# Substitutions in a minibinder against a bacterial DUF1491 family protein

The target was a DUF1491 family protein from bacteria.

Target sequence: MSDRLPVHIQIDAVLKKCTESGVFFYVPQRGDPHTGTILLKVSDTKGQCKLLSQMRDMDDNLTWFNVLGADIVADADADSYITQSKNIDPDQWIIEIEDASLQNPFDLG

Starting binder sequence: QERLRERRRERFLERRREYLREEFQEQFLRQMLIFQYILEKEERKKREKSSKSSDDSEAKSSSIKRIKKGFEQFKEYYRKFFERMLQ

All structures and binding effects described here were predicted by computation, and none were measured.

## 1. R30K

The first variant introduced R30K into helix 1 of the binder, where Arg30 only grazed the target's Thr37 and Asp89. Predicted binding was stronger than for the starting design, and the variant became the current lead.

Lys30 formed a salt bridge with Asp89. Both side chains are positive, so the shorter lysine probably just placed its charge better against the carboxylate. Elsewhere, binder Phe35 gained contact with target Tyr81 and binder Ser63 with target Asp77, although binder Glu42 lost its hydrogen bond to target Gln84.

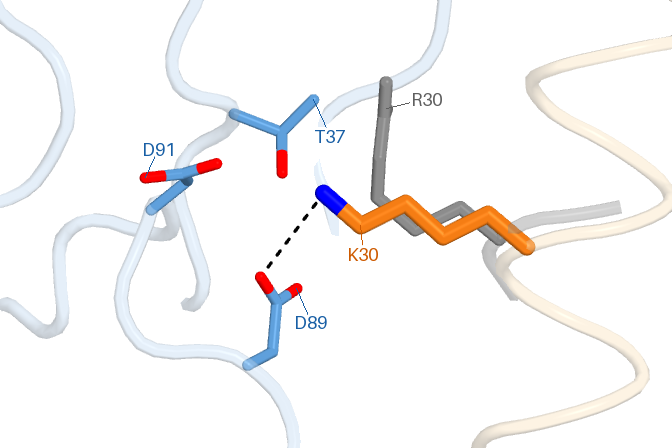
R30K, with the old side chain in gray, the new one in orange, and target Thr37, Asp89 and Asp91 in blue. Here and below, any dashes link polar atoms that lie close in one sampled model; the text follows the consensus of the predictions, so the two can differ.

## 2. F35H

F35H replaced a helix 1 phenylalanine that rested against the target's Phe65, Val67 and Tyr81. The variant was predicted to bind more weakly than the current lead, so Phe35 stayed.

His35 made a hydrogen bond to the backbone of Val67 but did not reproduce the nonpolar packing. This hydrophobic patch likely suited a phenyl ring better than the smaller, more polar imidazole.

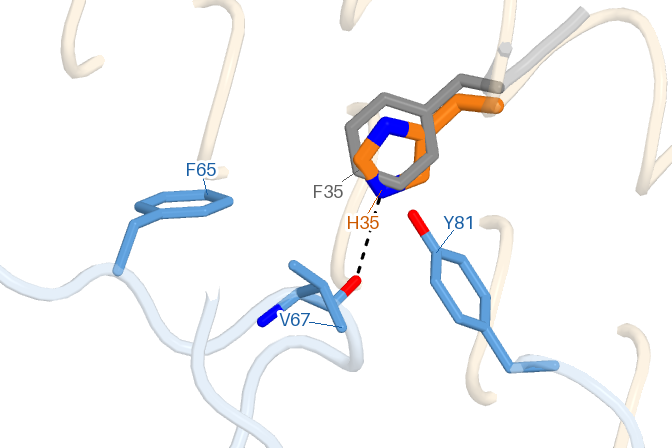
F35H beside target Phe65, Val67 and Tyr81.

## 3. Q31I

Gln31, in binder helix 1, was hydrogen-bonded to the target's Tyr81. The substitution Q31I was expected to reduce affinity and was not carried forward.

Ile31 made only glancing contact with target Ser53, Met55, Val67 and Tyr81, and nearby binder Gln27 moved its hydrogen bond from the backbone of target Arg56 to that of Gln54. An isoleucine side chain cannot hydrogen-bond to tyrosine, and it apparently offered too little packing in exchange.

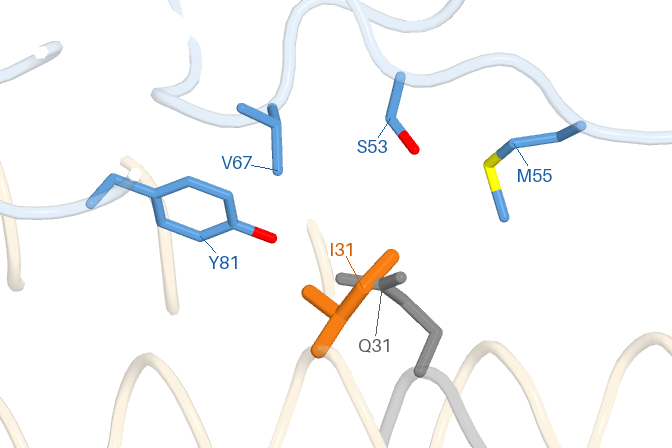
Q31I among target Ser53, Met55, Val67 and Tyr81.

## 4. K69N

In binder helix 2, K69N changed a lysine that lay against the target's Gly69. Predicted binding was about the same, and the current lead was retained.

Asn69 kept that contact and added a hydrogen bond to the glycine's backbone. Polar groups give up bonds to water when they pair, which may explain why the addition brought no clear benefit.

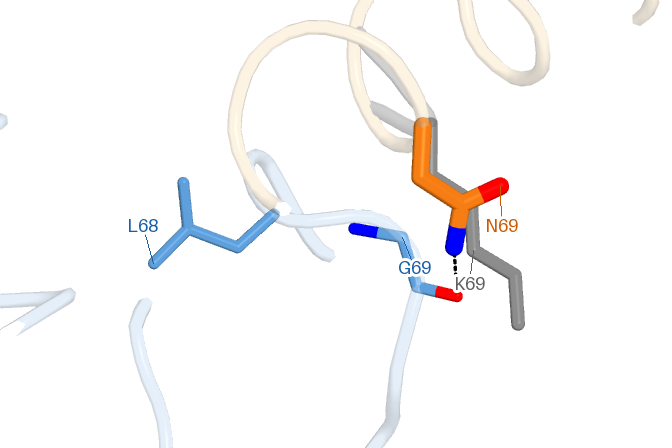
K69N next to target Leu68 and Gly69.

## 5. S63A

S63A removed the hydroxyl from a helix 2 serine that formed a hydrogen bond with the target's Asp77. This variant was predicted to bind more tightly and became the current lead, now carrying R30K and S63A.

Ala63 sat against Asp77 and hydrogen-bonded to it through the binder's backbone, so the hydroxyl seemed dispensable. In helix 1, Lys41 reached target Gln84, and Glu42 switched its hydrogen bond from target Ser80 back to Gln84. Alanine favors helices more than serine does and may also have steadied this part of the binder.

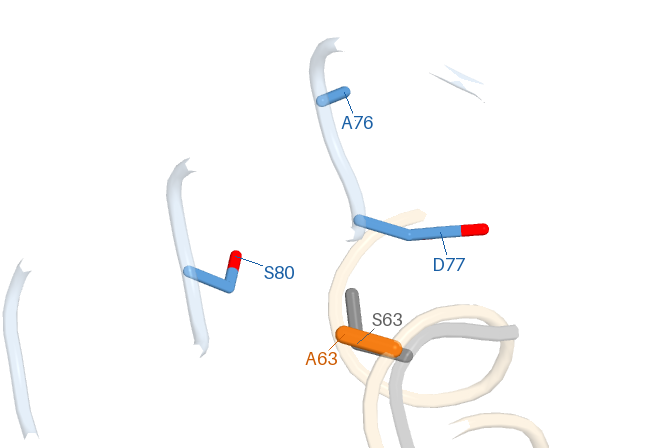
S63A with target Ala76, Asp77 and Ser80.

## 6. I38S and R66I

This variant combined I38S in helix 1 with R66I in helix 2. Ile38 had nestled among the target's Tyr81, Gln84 and Ser85, while Arg66 had stretched along its Leu68, Val73 and Asp77. Predicted binding was much weaker, and neither substitution was kept.

Ser38 held on to Gln84 alone, and Ile66 touched Leu68 and Asp77 but no longer Val73. Binder Glu42 also lost its grip on Gln84. The loss of nonpolar bulk at position 38 was a plausible cause, though neither substitution was tested separately.

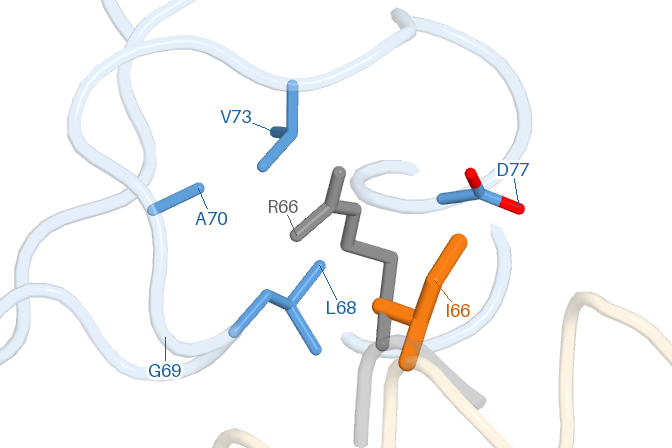
R66I near target Leu68, Gly69, Ala70, Val73 and Asp77.

## 7. I38L

I38L exchanged the binder's Ile38, seated against target Tyr81, Gln84 and Ser85, for its isomer. The substitution was expected to reduce affinity sharply, and the current lead stood.

Leu38 contacted target Ser80 and Tyr81, and the binder shifted on the target. Farther along helix 1, Phe24 lost target Asp57 and Met58, and Gln27 lost its bond to the backbone of target Arg56. Leucine is about as hydrophobic as isoleucine but branches one carbon farther out, which suggested that this site was sensitive to shape.

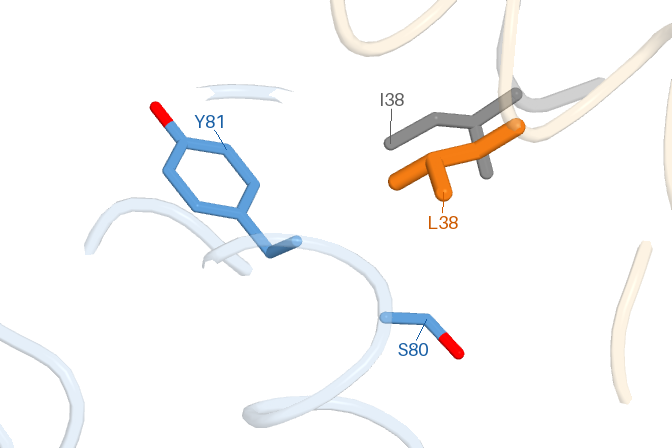
I38L by target Ser80 and Tyr81, with the old binder superimposed on the new pose.

## 8. K45I and F81Q

K45I altered a helix 1 lysine that only brushed the target's Gln84, and F81Q altered a helix 2 phenylalanine that leaned on the target's Met58. Together they were expected to enhance affinity, and both joined R30K and S63A in the current lead.

Ile45 remained at the fringe of Gln84. Gln81 preserved the contact with Met58 and added a hydrogen bond to its backbone, while binder Lys60 gained one to target Ser80. Glutamine may have suited a methionine flanked by aspartates, but the gain could not be assigned to either substitution alone.

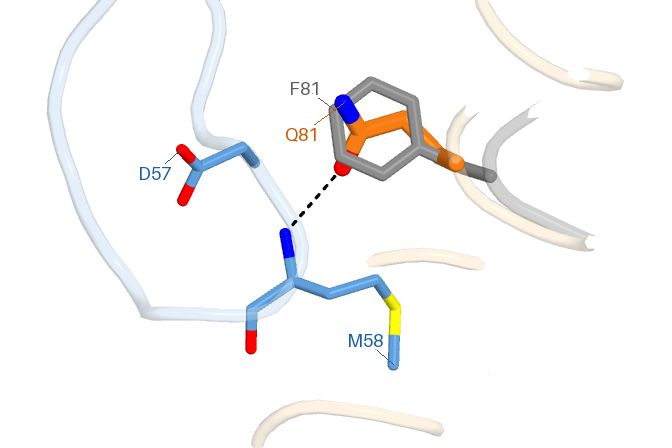
F81Q beside target Asp57 and Met58.

## 9. R66N

R66N shortened and neutralized the helix 2 arginine that ran along target Leu68, Val73 and Asp77. Predicted binding was essentially unchanged, so the current lead kept Arg66.

Asn66 gave up Val73, stayed against Leu68 and hydrogen-bonded to Asp77. The new bond may have offset the lost packing, and a positive charge did not appear necessary here.

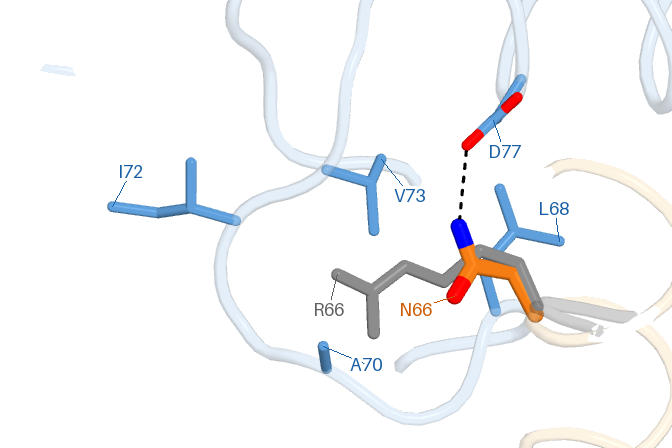
R66N with target Leu68, Ala70, Ile72, Val73 and Asp77.

## 10. R16K

Arg16, early in binder helix 1, formed a salt bridge with the target's Asp3. R16K was expected to leave affinity about where it was, and it was not adopted.

Lys16 lost the salt bridge and lay against target Met1 instead. An ion pair so near the target's N-terminus may have contributed little, since chain ends are often mobile and well hydrated.

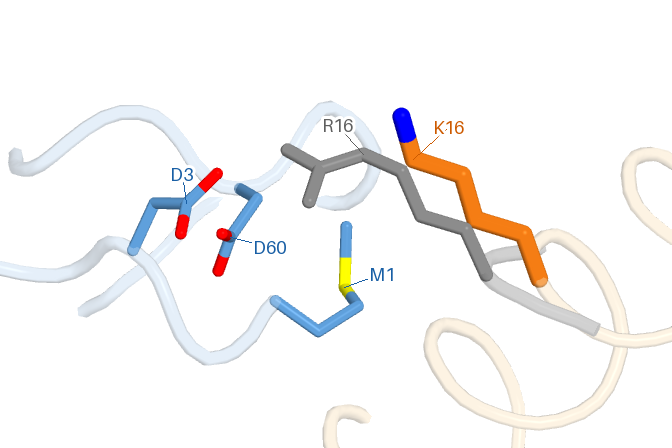
R16K near target Met1, Asp3 and Asp60.

## 11. I38L

I38L was made again, now in the lead containing Ile45 and Gln81, where Ile38 still met target Tyr81, Gln84 and Ser85. The variant was predicted to bind far more weakly and was set aside.

Leu38 touched target Ser80, Tyr81 and Gln84 but missed Ser85. Its binder neighbors Ile34, Tyr37 and Lys41 lost their respective contacts with target Asp89, Asn87 and Gln84. The different branching probably disturbed how this whole stretch of helix sat on the target.

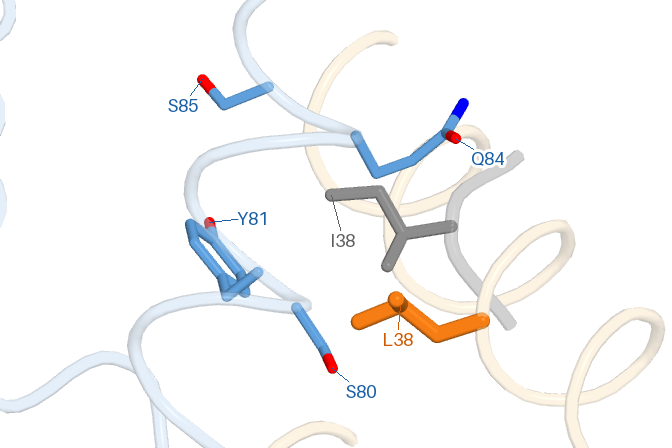
I38L among target Ser80, Tyr81, Gln84 and Ser85.

## 12. Q31I and R66N

Q31I was paired with R66N. In the current lead, Gln31 touched target Met55 and hydrogen-bonded to Tyr81, while Arg66 contacted target Leu68, Val73 and Asp77. The pair was expected to reduce affinity greatly and was dropped.

Ile31 retained Met55 without the bond to Tyr81, and Asn66 hardly reached Leu68 or Asp77. Q31I was the likelier source of harm, given how each had fared alone. The larger loss here suggested that the two substitutions compounded each other, although Q31I alone had been tested in an earlier lead.

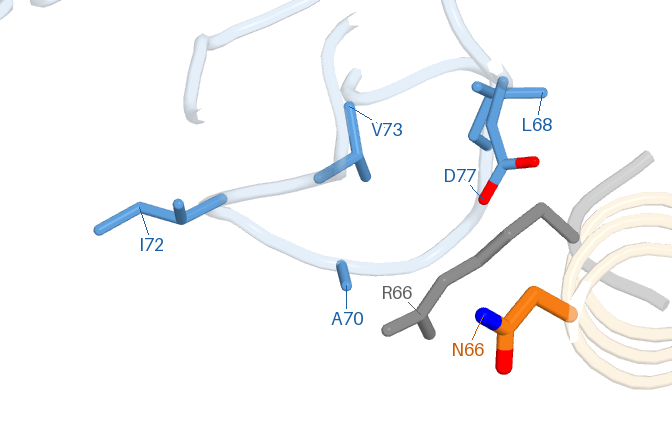
R66N in the paired variant, with target Leu68, Ala70, Ile72, Val73 and Asp77.

## 13. I38L and R79E

This variant joined I38L, at the binder's contact with target Tyr81, Gln84 and Ser85, to R79E, at a helix 2 position with no lasting target contact. Predicted binding was far weaker, leaving the current lead in place.

Glu79 did not engage the target either. Leu38 again moved toward target Ser80 and Tyr81, and binder Tyr37 again lost target Asn87. Leucine was probably enough to explain the result, and the charge reversal did not rescue it.

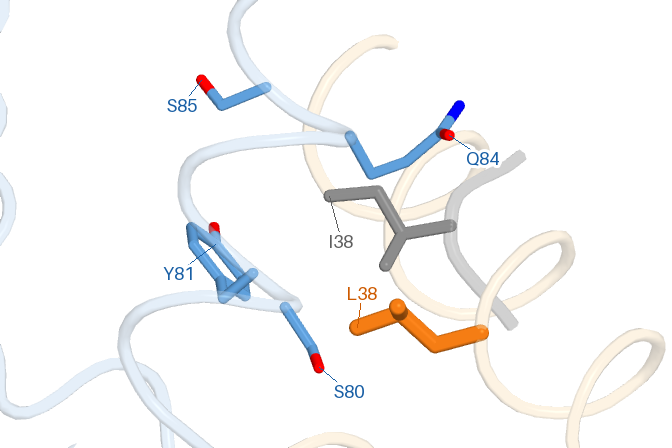
I38L in the paired variant, with target Ser80, Tyr81, Gln84 and Ser85.

## 14. F24I and K69N

F24I replaced the helix 1 ring lying on target Asp57 and Met58, and K69N replaced the helix 2 lysine beside target Gly69. The variant was predicted to bind about as tightly as the current lead, which was retained.

Ile24 kept both contacts and added target Arg56, while binder Leu20 gained Arg56 and Met58. Asn69 again bonded to the backbone of Gly69. Position 24 seemed not to need an aromatic ring, at least in this combination.

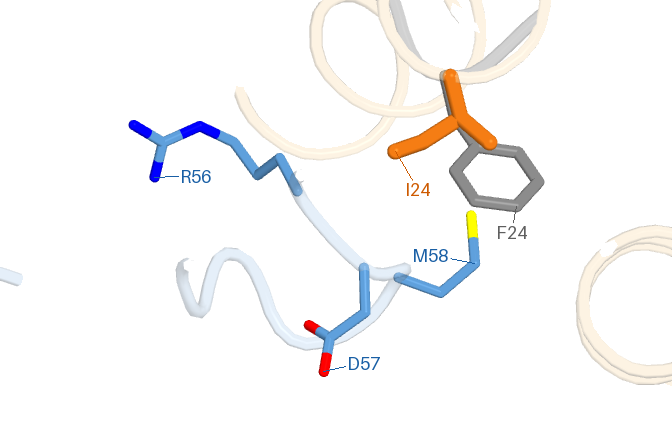
F24I against target Arg56, Asp57 and Met58.

## 15. E42N

Glu42 in binder helix 1 both rested on the target's Gln84 and hydrogen-bonded to it. With E42N, predicted binding was weaker, so the glutamate stayed.

Asn42 preserved the hydrogen bond but not the packing. Binder Phe35, Tyr37 and Lys60 also lost their respective contacts with target Tyr81, Asn87 and Ser80. The shorter side chain may have reached Gln84 only at the expense of the surrounding fit, though the loss of charge could also have mattered.

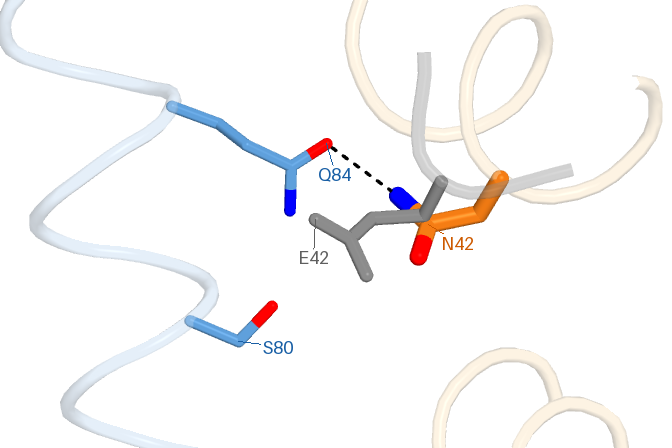
E42N beside target Ser80 and Gln84.

## 16. K69N

K69N was tested by itself in the current lead, whose Lys69 still lay against target Gly69. No appreciable change in affinity was expected, and the lysine remained.

Asn69 traded that packing for a hydrogen bond to the glycine's backbone. As in variants 4 and 14, the two side chains appeared roughly interchangeable against this target loop.

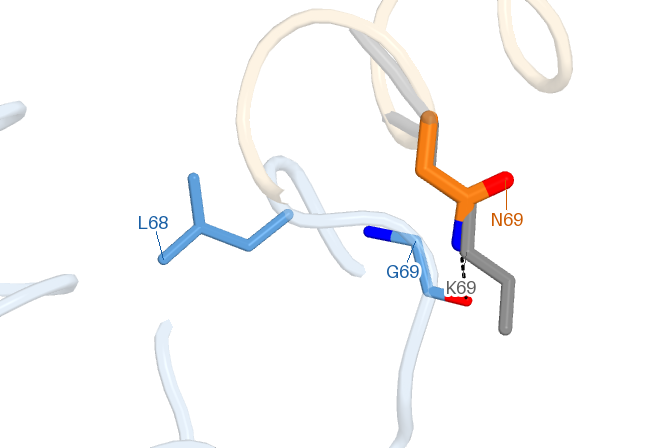
K69N alongside target Leu68 and Gly69.

## 17. L33Q and R66N

L33Q changed a helix 1 leucine that only skimmed the target's Ile88, and R66N changed the helix 2 arginine along target Leu68, Val73 and Asp77. Predicted binding stayed about level, and neither substitution was adopted.

Gln33 was as marginal to Ile88 as the leucine had been, which probably explained why a polar residue was tolerated. Asn66 contacted Leu68 and hydrogen-bonded to Asp77, as in variant 9.

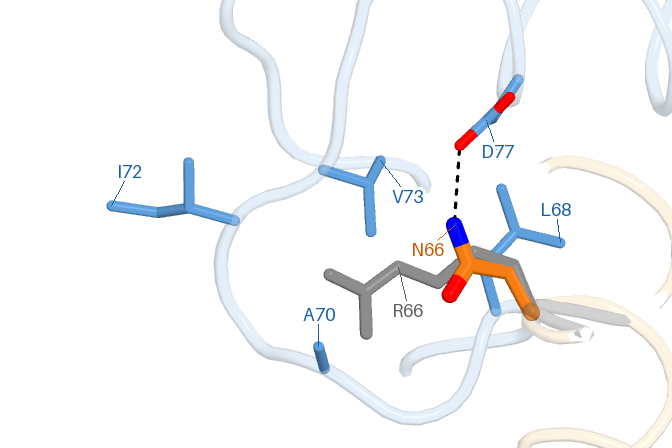
R66N surrounded by target Leu68, Ala70, Ile72, Val73 and Asp77.

## Final design

The best design overall was variant 8, carrying R30K, K45I, S63A and F81Q. It was predicted to bind much more tightly than the starting design, and its interface was modelled with confidence.

Final binder sequence: QERLRERRRERFLERRREYLREEFQEQFLKQMLIFQYILEKEERIKREKSSKSSDDSEAKSSAIKRIKKGFEQFKEYYRKQFERMLQ

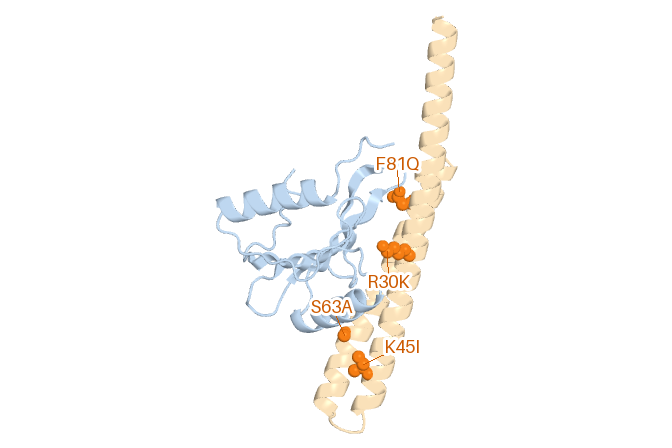
The whole final complex, with the target in pale blue, the binder in pale orange and the side chains that differ from the start as orange spheres.

## What the predictions favored

The predictions favored a closely fitted helix 1 face around the target's Tyr81. On the binder, this meant isoleucine at 38 against target Tyr81, Gln84 and Ser85, phenylalanine at 35 against target Val67 and Tyr81, and glutamine at 31 to hydrogen-bond with Tyr81. On either side, lysine at 30 paired with target Asp89, and glutamate at 42 held target Gln84.

In helix 2, alanine was preferred to serine at 63, next to target Asp77. Glutamine at 81, bonded to the backbone of target Met58, was favored together with isoleucine at 45 in helix 1. Binder positions 16, 24, 33 and 69 accepted the alternatives tried without clear gain, as did asparagine at 66 while Gln31 was present.

The predictions argued most consistently against leucine at binder position 38. They also disfavored histidine at 35, asparagine at 42, the combination of I38S with R66I, and isoleucine at 31, especially alongside R66N.